Side-chain replacements in a minibinder against an SCP2 domain-containing protein

The target is an SCP2 domain-containing protein from a Paracoccaceae bacterium, modelled with this sequence: MSSEPLHLKDWIGALYAALDQFEPHNARAIRGIAGKLRARIALDKEAVSVGFRGPVLDIRKLKRSAPLAAPSGMTSRACVTSILFGYLGVSEAVAQGQLELRGSATEVINIAAIIEILVDASTRIPPMQKLADQYLALGPTGDLRAEYLARRAAKTALLAHERAFLESAGLLE

The starting minibinder has this sequence: MKEKKKFRKSFAKAFFENILDYFLNSPKGISIKIYLDLPNGESVEVKVTTPKQVKAIYKYMKKQI

Predicted structure:
Amino acid sequence: MSSEPLHLKDWIGALYAALDQFEPHNARAIRGIAGKLRARIALDKEAVSVGFRGPVLDIRKLKRSAPLAAPSGMTSRACVTSILFGYLGVSEAVAQGQLELRGSATEVINIAAIIEILVDASTRIPPMQKLADQYLALGPTGDLRAEYLARRAAKTALLAHERAFLESAGLLE
Amino acid sequence: MKEKKKFRKSFAKAFFENILDYFLNSPKGISIKIYLDLPNGESVEVKVTTPKQVKAIYKYMKKQI
């Protein structure tokens, strides 16, 4: 690990750059969903403003001393790395209060969809996996794998309606 | 525009159905943190702790997206 911590601004920029390089169709999908949206993102003590100027992702540092104005997403390093490692679903993070979303109904759904595209692509793009590892290394997050295994053990079988729902949404492996 | 709306509705359906399925299988319950801006300019905290409330917020958001 470098002697300088990887700040939120650079980390998001690197994630998007890797996505754009390896799966430009998904980078275009994110730009299309975002449109004119400028969202504020907070992770622990850091915050940024993120939006697009044409095809270019524009990220600016924000002061973390106040609640973020909508549209925004707030979460933790533990939550985001658990999501990127596949230990926690985006909808599950919201359900548990680990991912807070603010905005209009359309903005909230679009932010969630953008996160989901990033998470899905990260399973196929090694530089994004490396970025997740680097971000995890910045501090203690507890035992993310143990928490995942405990959740999975508690859910040992899918109910029929769960299975049908997951199949219709394309989420079942 | 029509394709974007179709995508948002499909995604929202899956998103909230996953939340409902989590309710059904979670021993610890739920604490959703969503703050919605209403068309009249007010912002409300959506406090959702029951499956009925999940269905209600989905129904509302489906109409808005």

All structures and binding effects described here are computed, not measured.

The first design makes the replacements E17R+Y22D in the binder's first helix. E17 has no lasting contact with the target, while Y22 lies against the target's E92, A95 and Q96 and hydrogen bonds to Q96. The result is expected to be a stronger binder than the start, and both replacements are carried forward. R17 reaches the target's L171, and D22 forms a salt bridge with the target's K155, although it also sits near the negative E92. The binder's K13 and K55 gain contacts too, so the benefit may come from engaging more of the target's C-terminal region. Neither replacement can be credited alone.

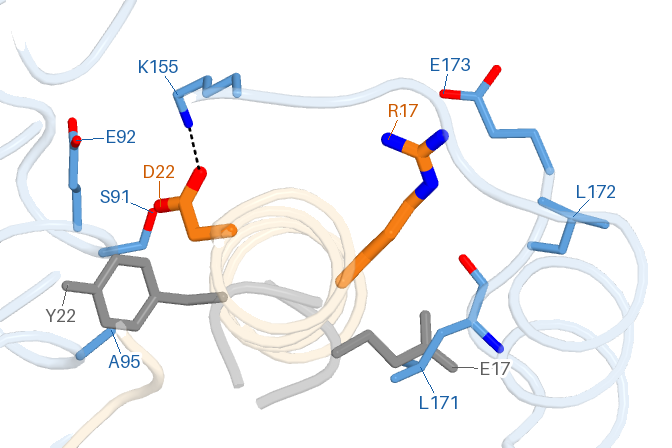
Y22D and E17R near target residues S91, E92, A95, K155, L171, L172 and E173, with old side chains in gray, new ones in orange and the target's residues in blue. Each close-up shows one of several predicted models, with close polar atoms joined by dashes; a bond that most other predictions lack is treated as absent in the text.

The next design is F11W+S31F. In the first helix, F11 rests on the target's I109, A112, A113 and E116, while S31, in a loop, makes backbone hydrogen bonds with the target's A95 and G97. The predicted effect is strongly negative, and the pair is dropped. The binder can no longer be placed reliably on the target. Both replacements add bulk where the chains meet closely, so crowding at either site is plausible.

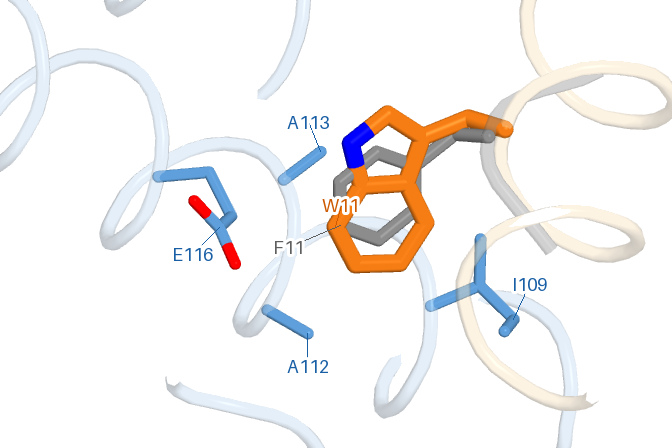
F11W with target residues I109, A112, A113 and E116.

N18D+L36I alters two peripheral binder residues. N18, in the first helix, only grazes the target's S91, and L36, in the first strand, brushes the target's G103, S104, A105 and V108. The modelled interface deteriorates relative to the best design so far, which stays in place. Both new side chains remain marginal to the interface, so the contacts offer little explanation.

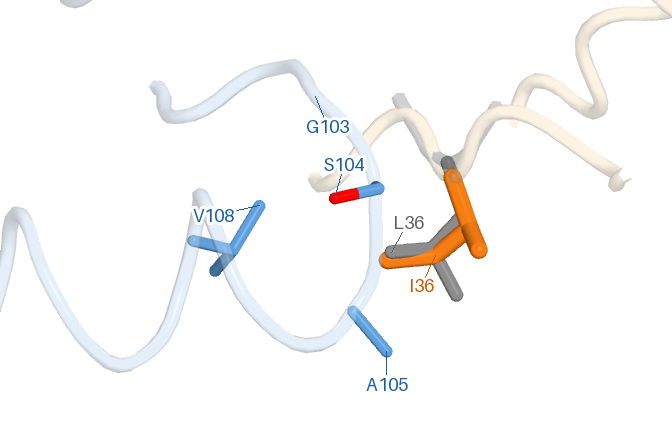
L36I with target residues G103, S104, A105 and V108.

D37I changes a strand residue that lies against the target's G103, shares a backbone hydrogen bond with it and holds a negative charge near the target's E107. This replacement is predicted to be beneficial and joins the best design so far. I37 keeps the backbone bond and adds a contact with the target's A70, while the binder's K55 loses a hydrogen bond to the target's S168. Relief of charge repulsion and the added nonpolar contact probably both contribute, and a beta-branched side chain generally suits a strand.

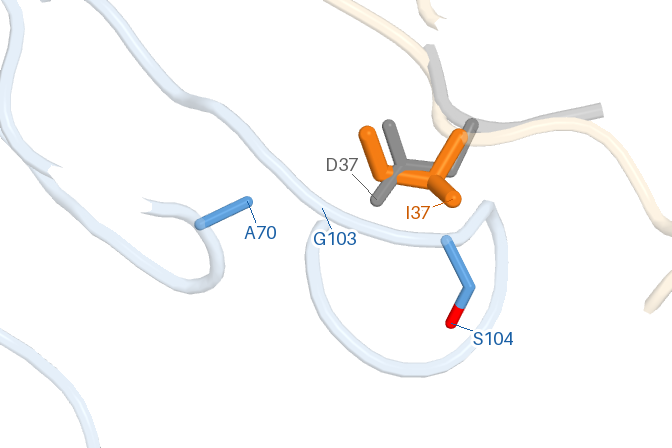
D37I with target residues A70, G103 and S104.

In I34K+Q64L, the binder's strand residue I34 is in light contact with the target's L101 and V108, and Q64, at the end of the second helix, leans on the target's A105. The design is expected to be a much weaker binder and is set aside. No dependable bound arrangement emerges. A lysine in the nonpolar surroundings of position 34 could disturb the interface or the binder's own fold, though Q64L may also be responsible.

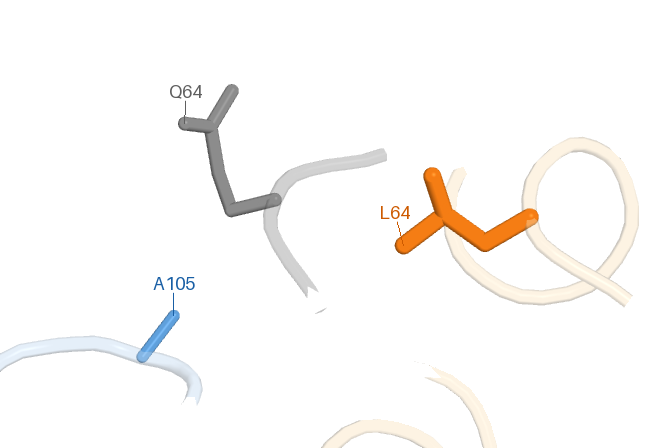
Q64L with target residue A105, the variant being superimposed on the earlier design's pose.

D22A+K52E follows. The binder's D22 now lies against the target's E92 and hydrogen bonds to its backbone, despite their matching charges. K52, in the second helix, just reaches the target's F165. Together the replacements are predicted to be harmful, and they are not adopted. A22 makes only faint contact with the target's E92 and A95, while E52 settles against F165. The binder's N25 also changes its hydrogen bonding to the target's T156 and leaves L158. Losing the polar group at position 22 may cost more than removing the repulsion gains.

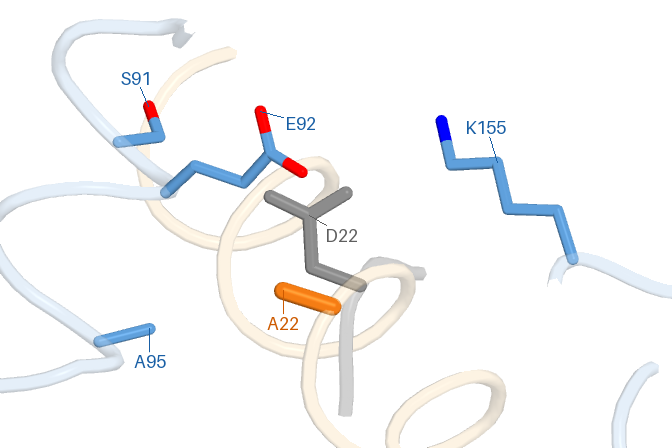
D22A with target residues S91, E92, A95 and K155.

M61I replaces a methionine in the second helix that covers the target's A105, V108 and I109. The predicted effect is neutral, so methionine stays. I61 still meets A105 and I109 but no longer V108. A shorter nonpolar side chain apparently covers enough of this patch.

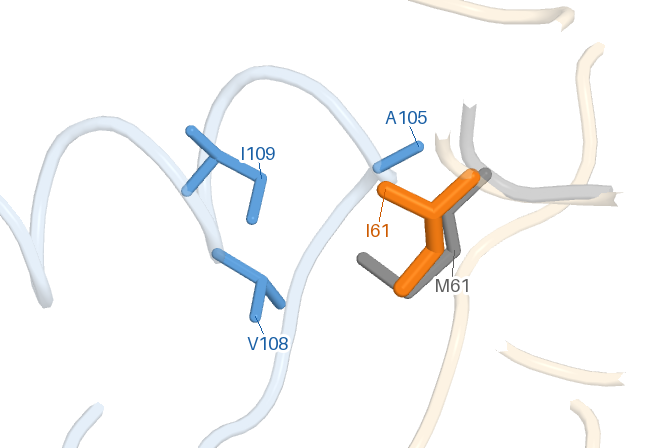
M61I with target residues A105, V108 and I109.

The design R17K+I32A shortens two binder side chains. R17 by now stretches across the target's L166, L171 and L172, and I32, in the loop before the first strand, sits on the target's V94 and A95. Here the modelled interface deteriorates sharply, and both replacements are discarded. Of the three leucines, K17 reaches only L171. A32 keeps both neighbors and adds a backbone hydrogen bond with A95, but has far less surface to bury. Reduced packing at either site could account for the loss.

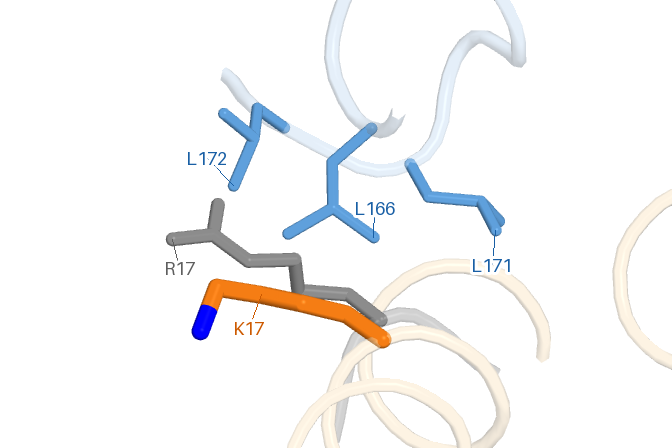
R17K with target residues L166, L171 and L172.

I32L+L36Y again changes the binder's I32, which contacts the target's V94 and A95, along with L36, which skims the target's G103 to A105 and V108. The combination is predicted to be highly deleterious, leaving the best design so far unchanged. L32 meets the target's L101 and V108 instead, and Y36 makes no consistent target contact. In the first helix, K4 and R8 lose their hold on the target while F16 gains a contact with the target's I109. This suggests that the altered side chains shift how the whole binder sits.

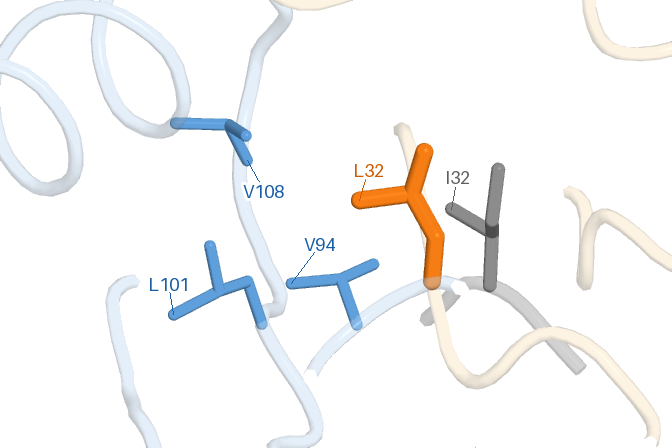
I32L with target residues V94, L101 and V108, the old binder being superimposed on the new pose.

F11M removes the binder's aromatic ring from against the target's A112, A113 and E116. The variant is expected to be a weaker binder, and phenylalanine is retained. M11 reaches A113 and E116 but not A112, and the binder's K4, R8 and K13 each lose a contact. A broad, rigid ring probably seats the first helix better than a flexible chain does.

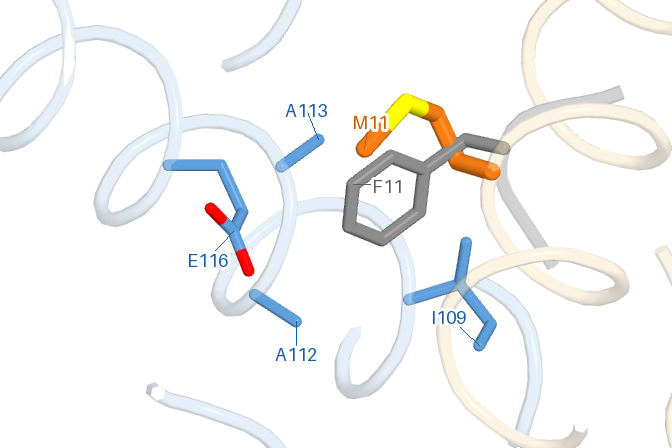
F11M with target residues I109, A112, A113 and E116.

Next comes R17L+Y35E. The binder's R17 spans the target's L166, L171 and L172. Y35, in the first strand, rests against the target's E100 and R102 and pairs through its backbone with L101 and G103. The predicted effect is negative and large, so neither replacement is taken up. L17 touches the same leucines, and E35 keeps the backbone pairing and gains a salt bridge with R102, but loses the E100 contact. The salt bridge may be poor compensation for the aromatic ring. However, both designs that remove R17 fare badly in the predictions, so the arginine may matter as well.

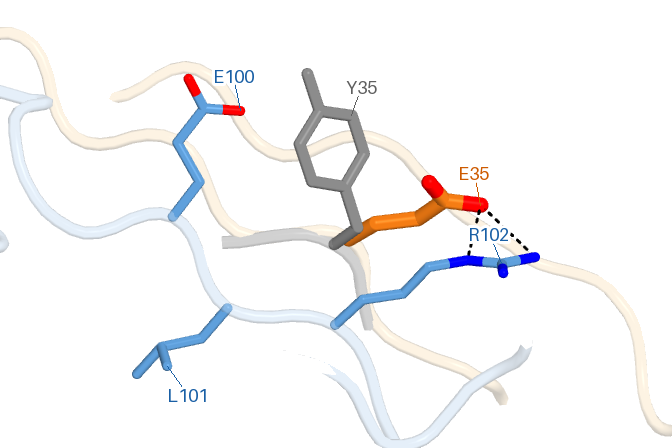
Y35E with target residues E100, L101 and R102.

I37Y puts an aromatic ring where the binder's isoleucine contacts the target's A70 and G103 and bonds to the G103 backbone. It is predicted to be very harmful, and I37 remains. Y37 keeps all of those interactions, and only the contact between the binder's K13 and the target's E173 disappears, so the contacts do not explain so large a change. The site may simply prefer a compact side chain.

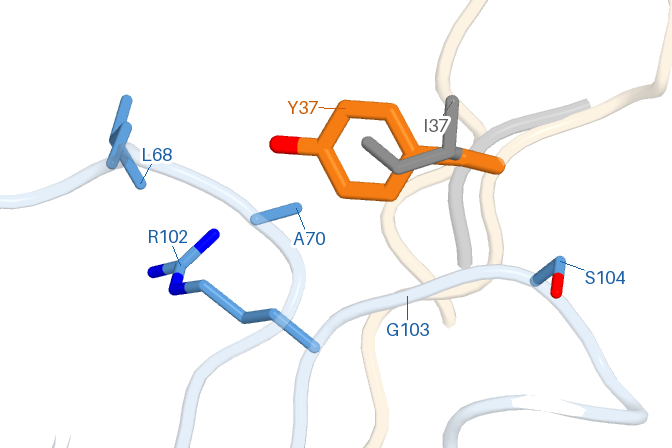
I37Y with target residues L68, A70, R102, G103 and S104.

N25T+K55L changes one position in each binder helix. N25 touches the target's K155 and L158 and makes a backbone hydrogen bond with T156, while K55 touches the target's A169. The modelled interface improves, and this becomes the best design so far. T25 retains the backbone bond, adds another hydrogen bond to T156 and nestles against T156 and L158. L55 covers the target's F165 as well as A169. The binder's D22 gains a hydrogen bond to the target's Q96, although a few packing contacts lapse elsewhere. Leucine plausibly suits the nonpolar patch and threonine the target's loop, but their contributions are not separated.

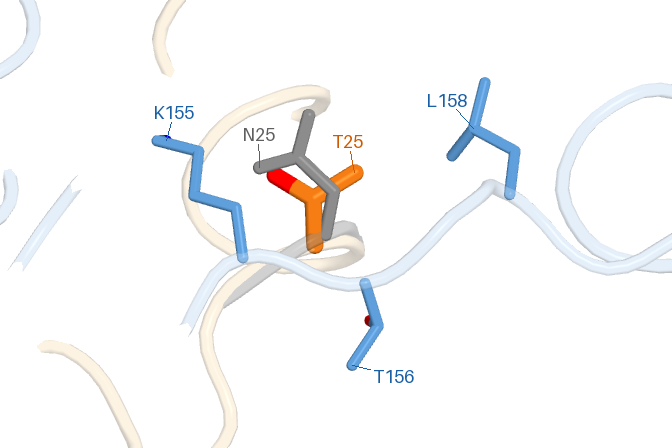
N25T with target residues K155, T156 and L158.

K52E, on its own, reverses the charge of a binder residue lying against the target's F165. The replacement is predicted to be harmless but no help, and it is not carried forward. E52 keeps the contact, which probably relies on the side chain's carbon portion more than its charge. This points to D22A as the likelier cause of the predicted loss in D22A+K52E, though the background has since changed.

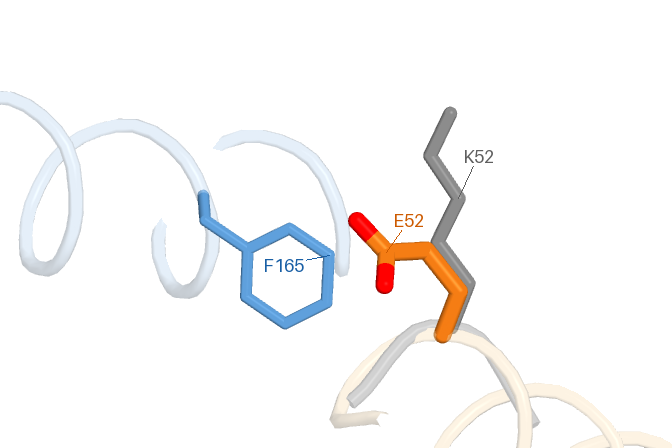
K52E with target residue F165.

Y58F removes the hydroxyl from a tyrosine in the second helix that rests on the target's L171. The design is expected to bind about as well as the best design so far, which keeps its tyrosine. F58 makes the same contact, suggesting that the hydroxyl adds little.

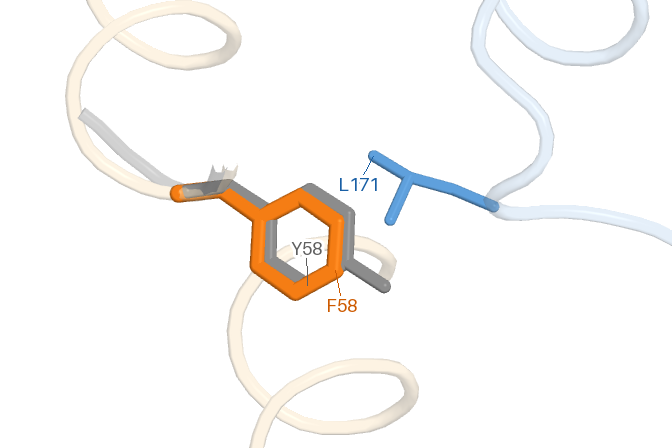
Y58F with target residue L171.

K4L+Y58F repeats that change beside the target's L171 and also replaces the binder's K4, which hydrogen bonds to the backbone of the target's G32. The pair is predicted to be neutral and is left out. F58 stays on L171, L4 trades the hydrogen bond for contact with the target's I33, and the binder's Q64 gains a hydrogen bond to the target's T106. Since Y58F alone has little predicted effect, position 4 seems to accept either kind of interaction.

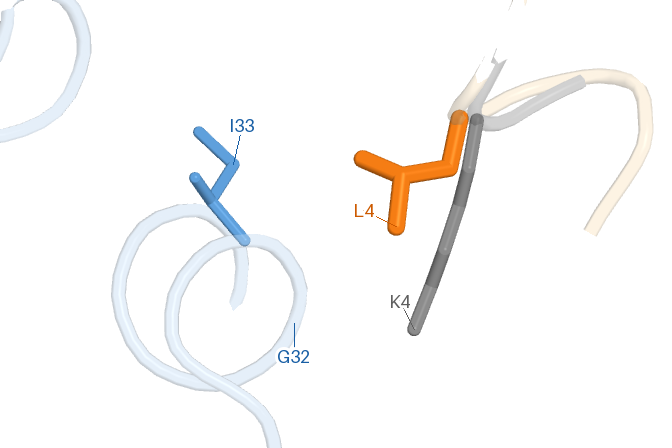
K4L with target residues G32 and I33.

In L24M+K33E, the binder's L24, in the first helix, contacts the target's L158, E162 and L166. K33, just before the first strand, lies along the target's G97 and E100 and makes a backbone hydrogen bond with L101. This design is expected to be a far weaker binder and is not kept. M24 preserves its neighbors and adds the target's F165. E33 retains the backbone bond but loses the side-chain packing and brings a negative charge up to E100. That repulsion is the more obvious explanation, although neither replacement is tested alone.

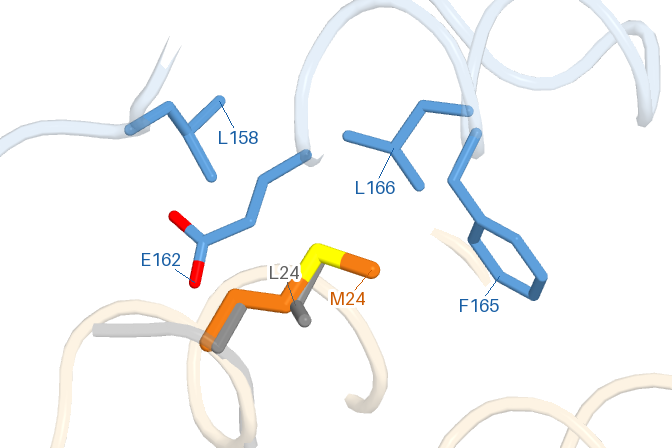
L24M with target residues L158, E162, F165 and L166.

The best design overall carries E17R+Y22D+N25T+D37I+K55L. It has a confidently modelled interface and is expected to be a much stronger binder than the start. Its sequence is: MKEKKKFRKSFAKAFFRNILDDFLTSPKGISIKIYLILPNGESVEVKVTTPKQVLAIYKYMKKQI

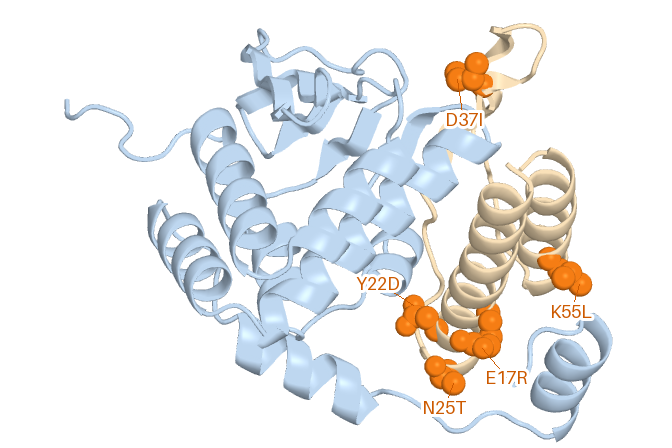
The whole final complex, with the target in pale blue, the binder in pale orange and side chains that differ from the start as orange spheres.

For this target, the predictions favor a binder that combines nonpolar packing with backbone pairing. The binder's F7, F11, F15, I19, M61 and I65 cover the target's helical surface around I33, V90 to A95 and A105 to E116, with phenylalanine preferred to methionine at position 11. Binder residues 31 to 37 supply backbone hydrogen bonds to the target's A95, G97, L101 and G103. Along this stretch, the clearest preference is for a compact nonpolar residue at 37, where isoleucine beats both aspartate and tyrosine. S31, I32, K33, I34, Y35 and L36 are best retained, although they were changed only in pairs.

At the target's C-terminal region, the predictions favor arginine at binder position 17 near the target's L171, aspartate at 22 between the target's Q96 and K155, threonine at 25 beside the target's T156, and leucine at 55 on the target's F165 and A169. These preferences also rest on paired replacements. Binder positions 4, 52, 58 and 61 tolerate the alternatives tried. The predictions argue against acidic side chains facing the target's E100 or E107, a charge at binder position 34, and larger aromatic rings along the binder's pairing loop and strand.